# Mutating a minibinder against an RHS repeat protein

The target was an RHS repeat domain-containing protein from Ideonella azotifigens, possibly just one domain of it.

Target sequence: LLKQVTQADGSWTLNTYDDAHRLTDVSSSDGNSEHYELDNAGNRLTESYYKGTDPATKVLVKTITRTYDALGRLQSVSGL

Starting minibinder, 75 residues: GFDAVKREMRDFAEEFARDHPGMSLEEYRRAFLIIKFFYHKRYVKENPGLSEAEKRELQRELQGVIEELLAEIAQ

The site lay across the target's β-strands, where L1, L2, W12 and L14 formed a hydrophobic patch. Polar Q4, T6 and T16, the serines S27 to S29, and a loop carrying T53, D54 and P55 completed it. The binder covered the patch with F12 and F16 from helix 1 and A31, I34, I35 and F38 from helix 2, while its D19, H20 and R30 made hydrogen bonds.

Nothing was measured experimentally; all structures and binding effects were computed predictions. Each mutant was built on and compared with the best design so far, called the reference. Mutations always refer to the binder.

## 1. Y39E/K41R

On helix 2, Y39 grazed target L2, and K41 had no steady contact. Predicted affinity fell sharply, and the starting design remained the reference. The mutant could not be placed reliably on the target. A charged glutamate near a leucine may have been unfavorable, but the sparse original contacts did not explain so large a loss.

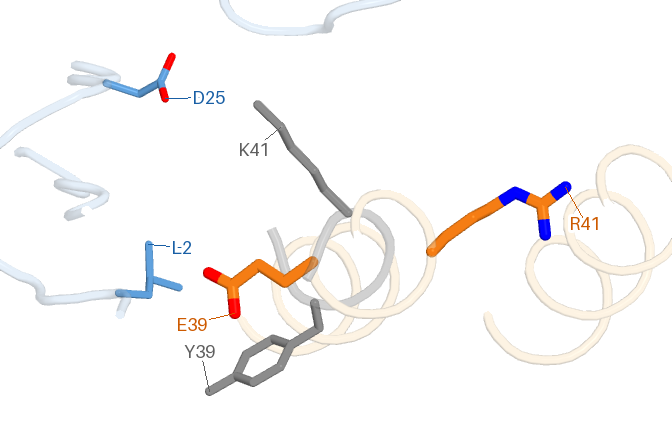
Y39E/K41R laid onto the earlier pose, with old side chains in gray, new ones in orange, and target L2 and D25 in blue. Each close-up shows one of several predicted models, with close polar atoms joined by dashes; a bond that most other predictions lack is treated as absent in the text.

## 2. F38Y

F38, on helix 2, rested against target L1, L2 and T16. The mutant was expected to be a stronger binder and became the reference. Tyrosine kept those contacts and added a hydrogen bond to the backbone of target L1. Its hydroxyl probably supplied a polar anchor while the ring went on covering the leucines.

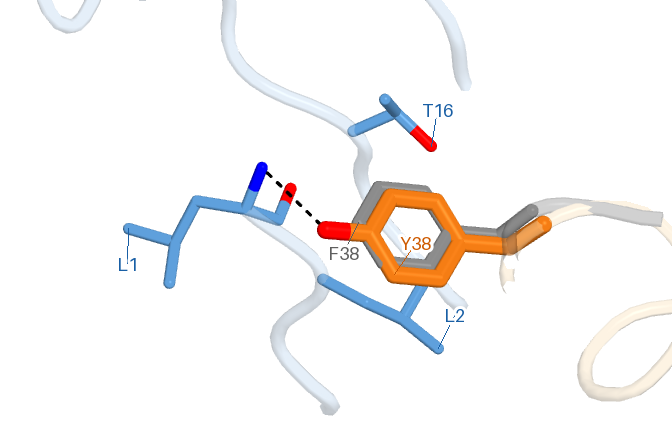
F38Y beside target L1, L2 and T16.

## 3. H20P/E27G/F37H

H20, in the loop after helix 1, hydrogen-bonded to target T6 and lay against W12. On helix 2, E27 had no regular partner, and F37 touched target P55. Predicted affinity fell. P20 touched target T6 and W12 without the hydrogen bond, H37 still met P55, and binder R30 lost its bond to the target S28 backbone. The lost bonds may have mattered, as may glycine's tendency to loosen a helix.

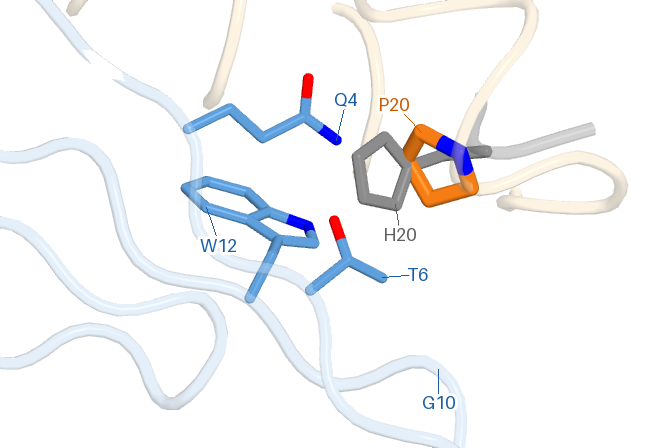
H20P with target Q4, T6 and W12.

## 4. F16W

F16, on helix 1, sat among target Q4, W12 and L14. With tryptophan there, a much weaker binder was expected. No dependable binding geometry emerged. The larger double ring probably did not fit a space that suited phenylalanine, even though both are aromatic.

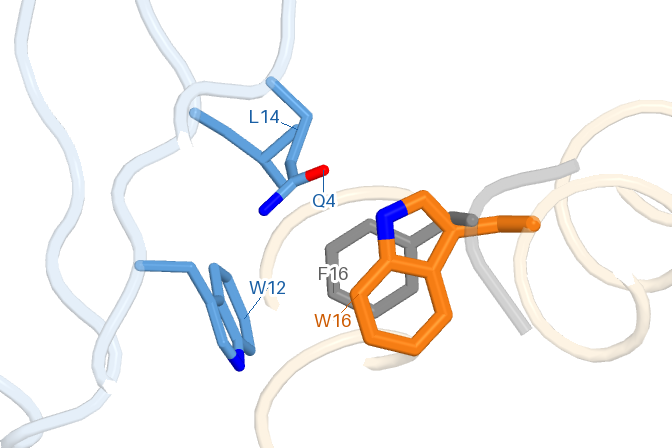
F16W among target Q4, W12 and L14.

## 5. H20Y

The loop histidine, bonded to target T6 and touching W12, became tyrosine. This lowered predicted affinity. Y20 preserved both interactions and also lay against target Q4, but binder R30 lost its bonds to the backbone of target S28 and S29. The bigger ring may have shifted the binder enough to disturb contacts elsewhere.

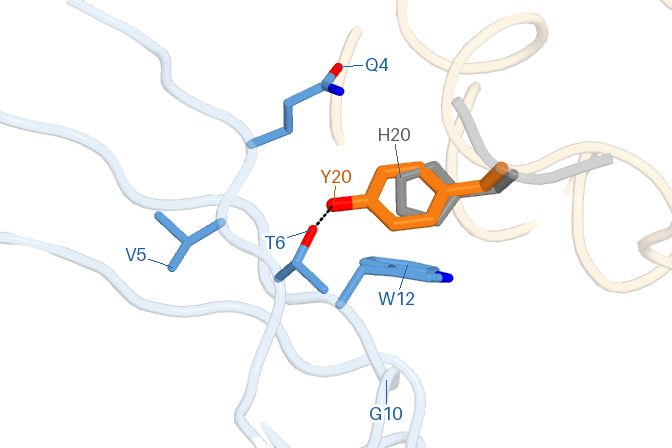
H20Y near target Q4, T6 and W12.

## 6. H20P/R30Q

H20 engaged target T6 and W12, while R30, on helix 2, hydrogen-bonded to the backbone of target S28 and S29. The double mutant was expected to be a weaker binder. P20 kept only packing contacts, and Q30 merely brushed target T53. Binder D19 now bonded to target Q4 through its backbone instead of its side chain. Losing hydrogen bonds at both mutated positions was a plausible cause.

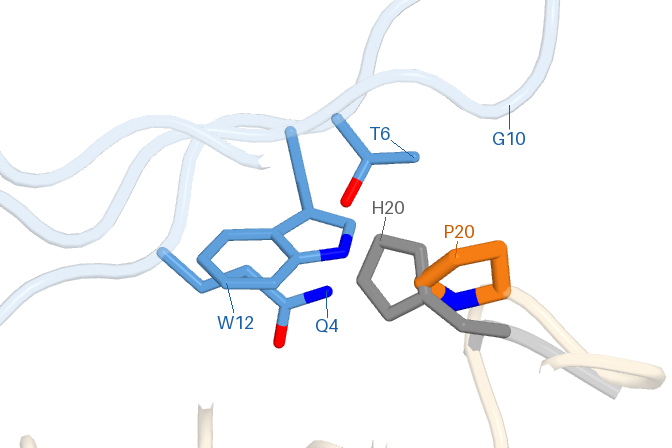
H20P next to target Q4, T6 and W12.

## 7. H20R/R30Q

The same two residues changed: H20, the partner of target T6 and W12, and R30, the partner of target S28 and S29. Predicted affinity rose, and both mutations joined F38Y in the reference.

R20 hydrogen-bonded to target Q4 and T6 while lying against W12. Q30 made only glancing contacts, and target Q4 lost its bond to binder D19 but gained contact with binder F12. Mutants 6 and 7 differed only at position 20, so arginine outperformed proline there, probably because its long side chain could cover the tryptophan and donate bonds to two polar residues. The effect of R30Q alone remained unknown.

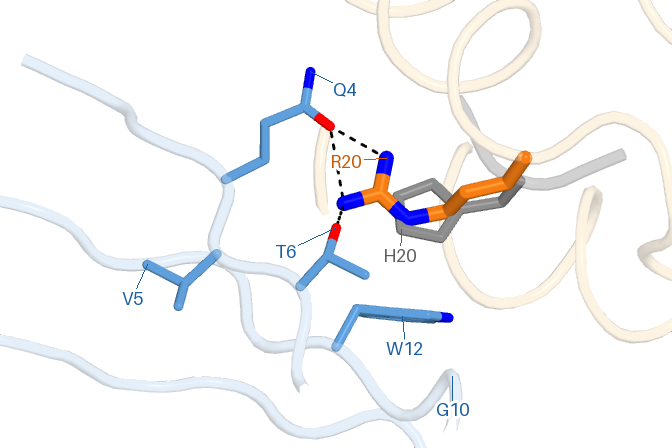
H20R with target Q4, T6 and W12.

## 8. F37H

F37 lay against D54 and P55 in the target loop. Swapping it for histidine reduced predicted affinity. H37 kept only the P55 contact, and a new salt bridge between binder K45 and target D19 evidently did not compensate. The smaller, more polar ring probably covered the loop less well.

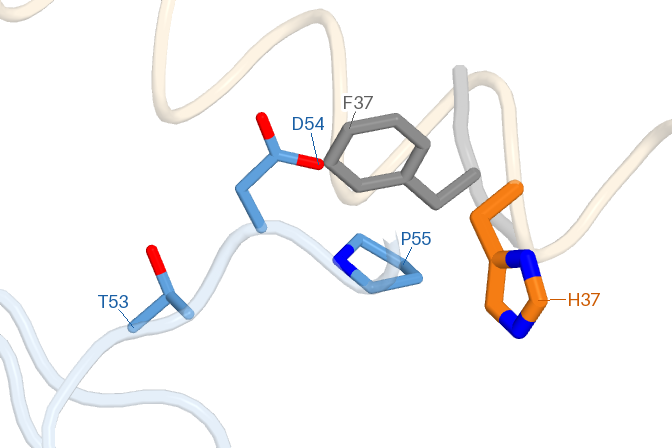
F37H beside target T53, D54 and P55.

## 9. M23L/F37H

M23, in the binder loop, leaned on target W12, and F37 covered target D54 and P55. The prediction was for a weaker binder. L23 scarcely reached the tryptophan, and H37 again held only the proline. Since F37H had been unfavorable alone, it could have accounted for the decline.

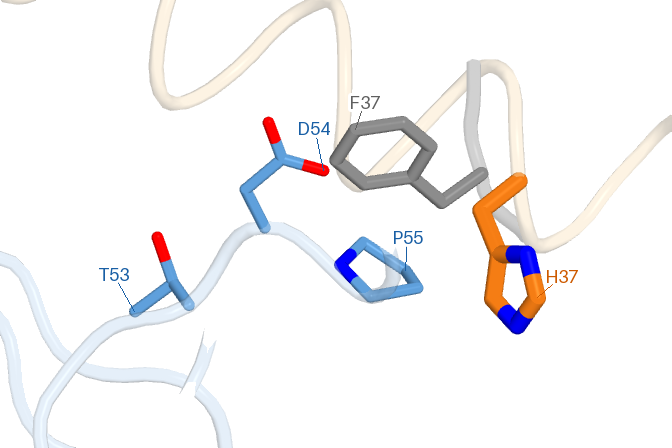
F37H and target residues T53 to P55.

## 10. Q30R/A31V/I34F

All three positions lay on helix 2. Q30 skimmed target W12, S28, S29 and G31; A31 met target W12; and I34 nestled among target W12, L14, S27 and T53. Predicted affinity dropped steeply, and the modelled complex was too uncertain to assign contacts. Three enlarged side chains may have pushed the helix off the sheet, though none could be blamed individually.

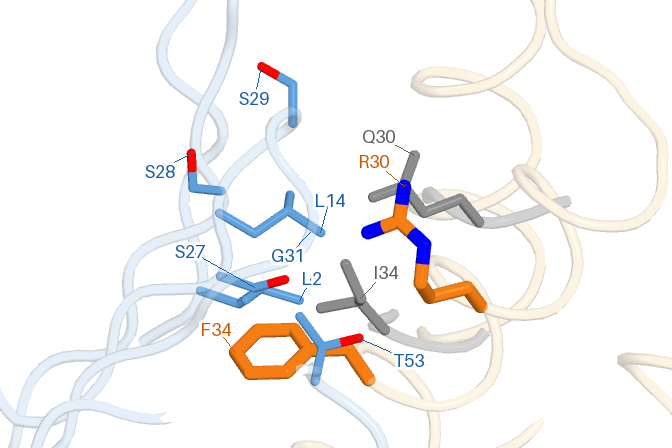
Q30R and I34F with target L14, S27, S28, S29 and T53.

## 11. F12Y/R20W/Y38W

F12, on helix 1, contacted target L2, K3, Q4 and L14. R20 bonded to target Q4 and T6, and Y38 to the target L1 backbone. This mutant was expected to be a far weaker binder. It had no reliable placement. Tryptophan could reproduce neither arginine's bonding pattern nor tyrosine's hydroxyl, and the added bulk probably crowded the interface.

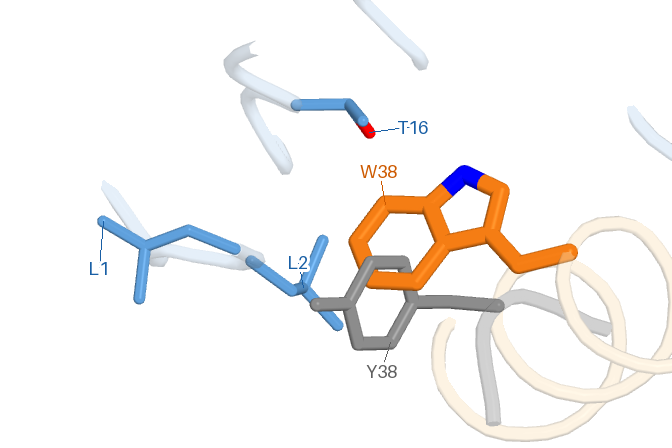
Y38W near target L1, L2 and T16.

## 12. D19N/M23L/E61R

Binder D19, at the end of helix 1, only grazed target Q4. M23 rested on target W12, and E61, on helix 3, had no steady contact. Predicted affinity increased, and all three mutations were carried into the reference. N19 and L23 touched the same partners only lightly, and R61 found none, so the contacts did not explain the gain. The binder became more positive, which might have suited a target rich in acidic residues.

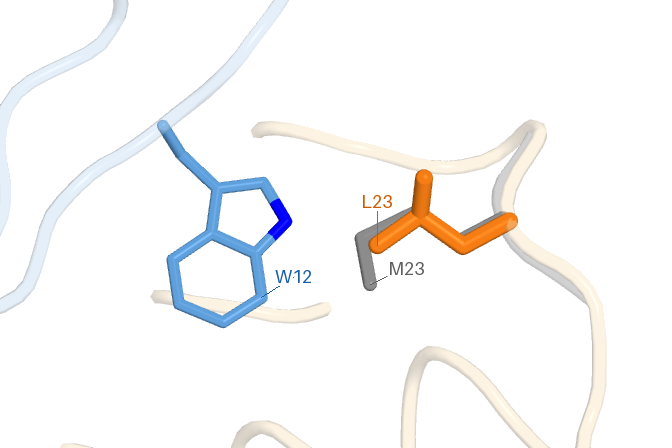
M23L beside target W12.

## 13. F12L/F16G/Y38S

Between them, the rings of F12, F16 and Y38 covered target L1, L2, W12 and L14. A large fall in predicted affinity followed their replacement. No trustworthy complex was obtained. Shrinking all three probably stripped away much of the hydrophobic contact, and glycine may also have destabilized helix 1.

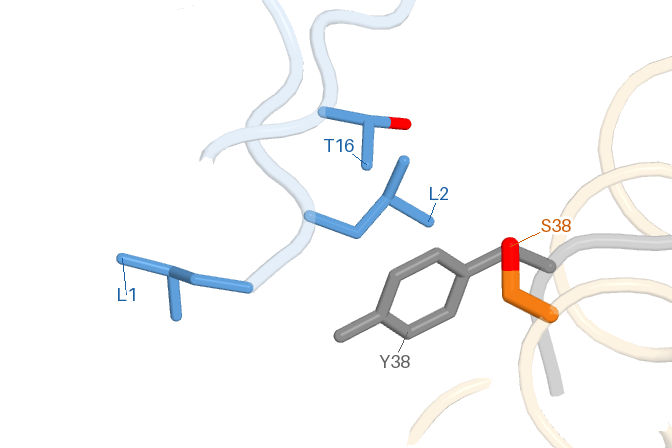
Y38S laid onto the earlier pose, with target L1, L2 and T16.

## 14. R20V/H40V

R20 bridged target Q4 and T6 and lay on W12, whereas H40, on helix 2, had no lasting contact. The pair was expected to give a weaker binder. V20 touched only target Q4. Binder N19 gained a bond to that glutamine, but F12 lost contact with it, and Q30 lost its hold on target W12 and the S29 backbone. Valine was probably too short and nonpolar to replace arginine, although H40V may have contributed.

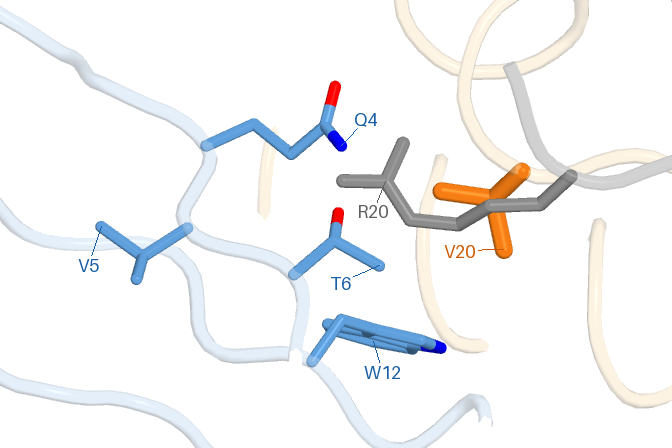
R20V with target Q4, T6 and W12.

## 15. F16N/A31F

F16 and A31 met target W12 from different helices, with F16 also touching target Q4 and L14. Predicted affinity fell a long way, and the binder's position became uncertain. Asparagine likely gave up hydrophobic contact, while phenylalanine may have been too large for the alanine's space.

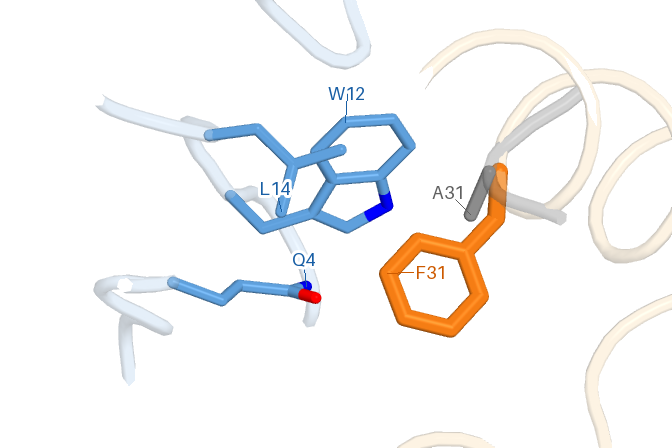
A31F near target Q4, W12 and L14.

## 16. N19D/L33R/F37H

N19 brushed target Q4, L33 on helix 2 had no consistent partner, and F37 covered target D54 and P55. A much weaker binder was predicted. R33 formed a salt bridge with target D54, and binder D19 still grazed Q4. However, H37 retained only target P55, and Q30 lost its bond to the target S29 backbone. The salt bridge, perhaps weakened by exposure to water, apparently could not offset these losses.

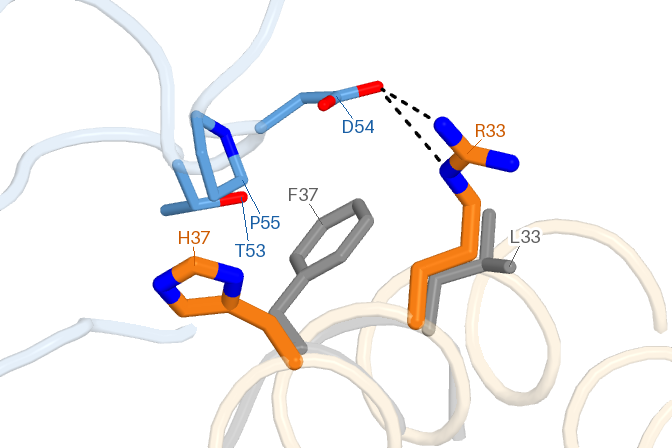
L33R and F37H beside target T53, D54 and P55.

## 17. N19F/Y38V

N19 made slight contact with target Q4, while Y38 lay against target L1, L2 and T16 and bonded to the L1 backbone. Predicted affinity plunged. No binding arrangement could be assigned with confidence. Losing both the ring and the hydroxyl at position 38 seemed the likelier cause, though N19F was not tested separately.

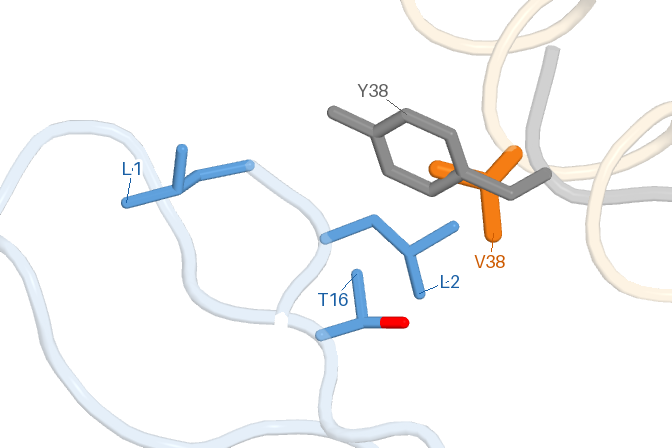
Y38V with target L1, L2 and T16.

## 18. R20N/F37H

R20 held target Q4, T6 and W12 on the strands, and F37 held target D54 and P55 in the loop. The mutant was expected to bind far more weakly. It was modelled in a different position, where N20 bonded to the backbone of target Q75 and touched S76, and H37 had no steady partner. Weakening two anchors together may have left the original arrangement unfavorable.

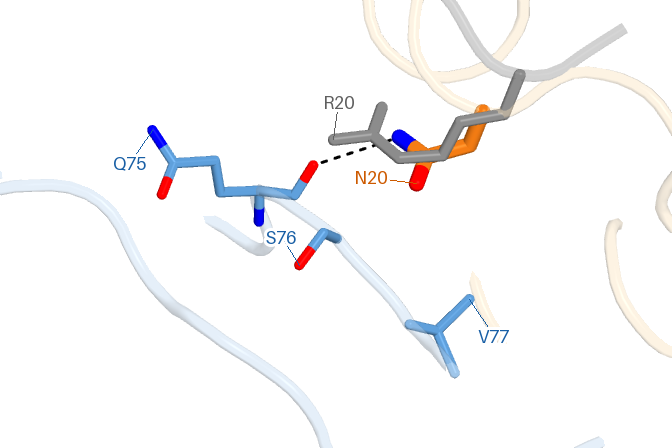
R20N near target Q75, S76 and V77, with the old binder laid onto the new pose.

## 19. A31V/F37R

A31 sat against target W12, and F37 against target D54 and P55. Predicted affinity declined greatly. Both new residues kept those contacts, R37 added a salt bridge to target D54, and Y38 gained a bond to the target L2 backbone. Meanwhile, binder Q30 and I34 came away from target W12, and Q30 lost its bond to target S29. Valine may have wedged helix 2 away from the tryptophan, but its effect could not be separated from that of F37R.

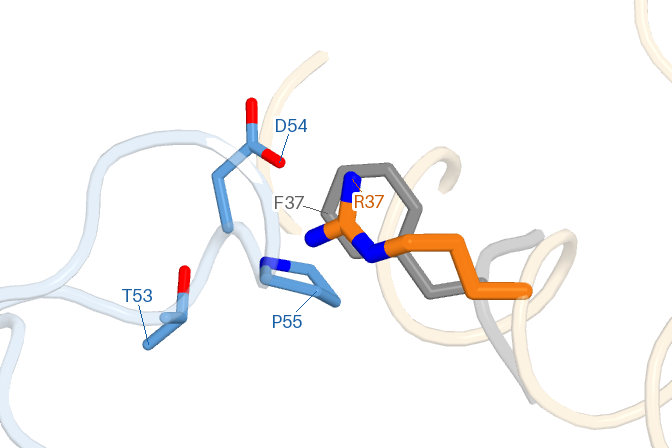
F37R beside target T53, D54 and P55.

## The final design and what the target wanted

Mutant 12 was the best overall, carrying D19N/H20R/M23L/R30Q/F38Y/E61R. It was expected to be a much stronger binder than the starting design, and its interface was predicted with confidence.

Final sequence: GFDAVKREMRDFAEEFARNRPGLSLEEYRQAFLIIKFYYHKRYVKENPGLSEAEKRELQRRLQGVIEELLAEIAQ

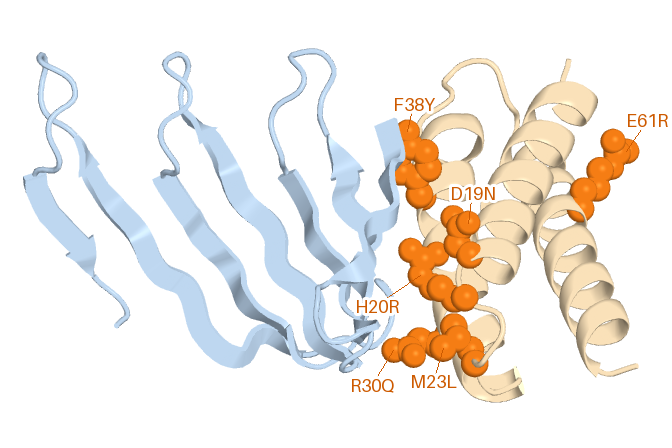
The whole final complex, with the target pale blue, the binder pale orange, and side chains that differ from the start as orange spheres.

The predictions favored a closely fitted hydrophobic face over target L2, W12 and L14, made of binder F12 and F16, a small A31, and I34 and I35. Around it, they favored side chains that combined packing with hydrogen bonding: tyrosine at 38 for the target L1 backbone, and arginine at 20 for target Q4, T6 and W12. Phenylalanine at 37 suited target D54 and P55 best among the residues tried. Binder Q30 ended up touching target W12 and bonding to the S29 backbone, though its own contribution was never isolated.

The predictions disfavored tryptophan at 16, tyrosine at 20 and histidine at 37, along with combinations that enlarged positions 31 or 34 or removed the interface's aromatic rings. New salt bridges did not rescue predicted affinity in any mutant that also lost packing.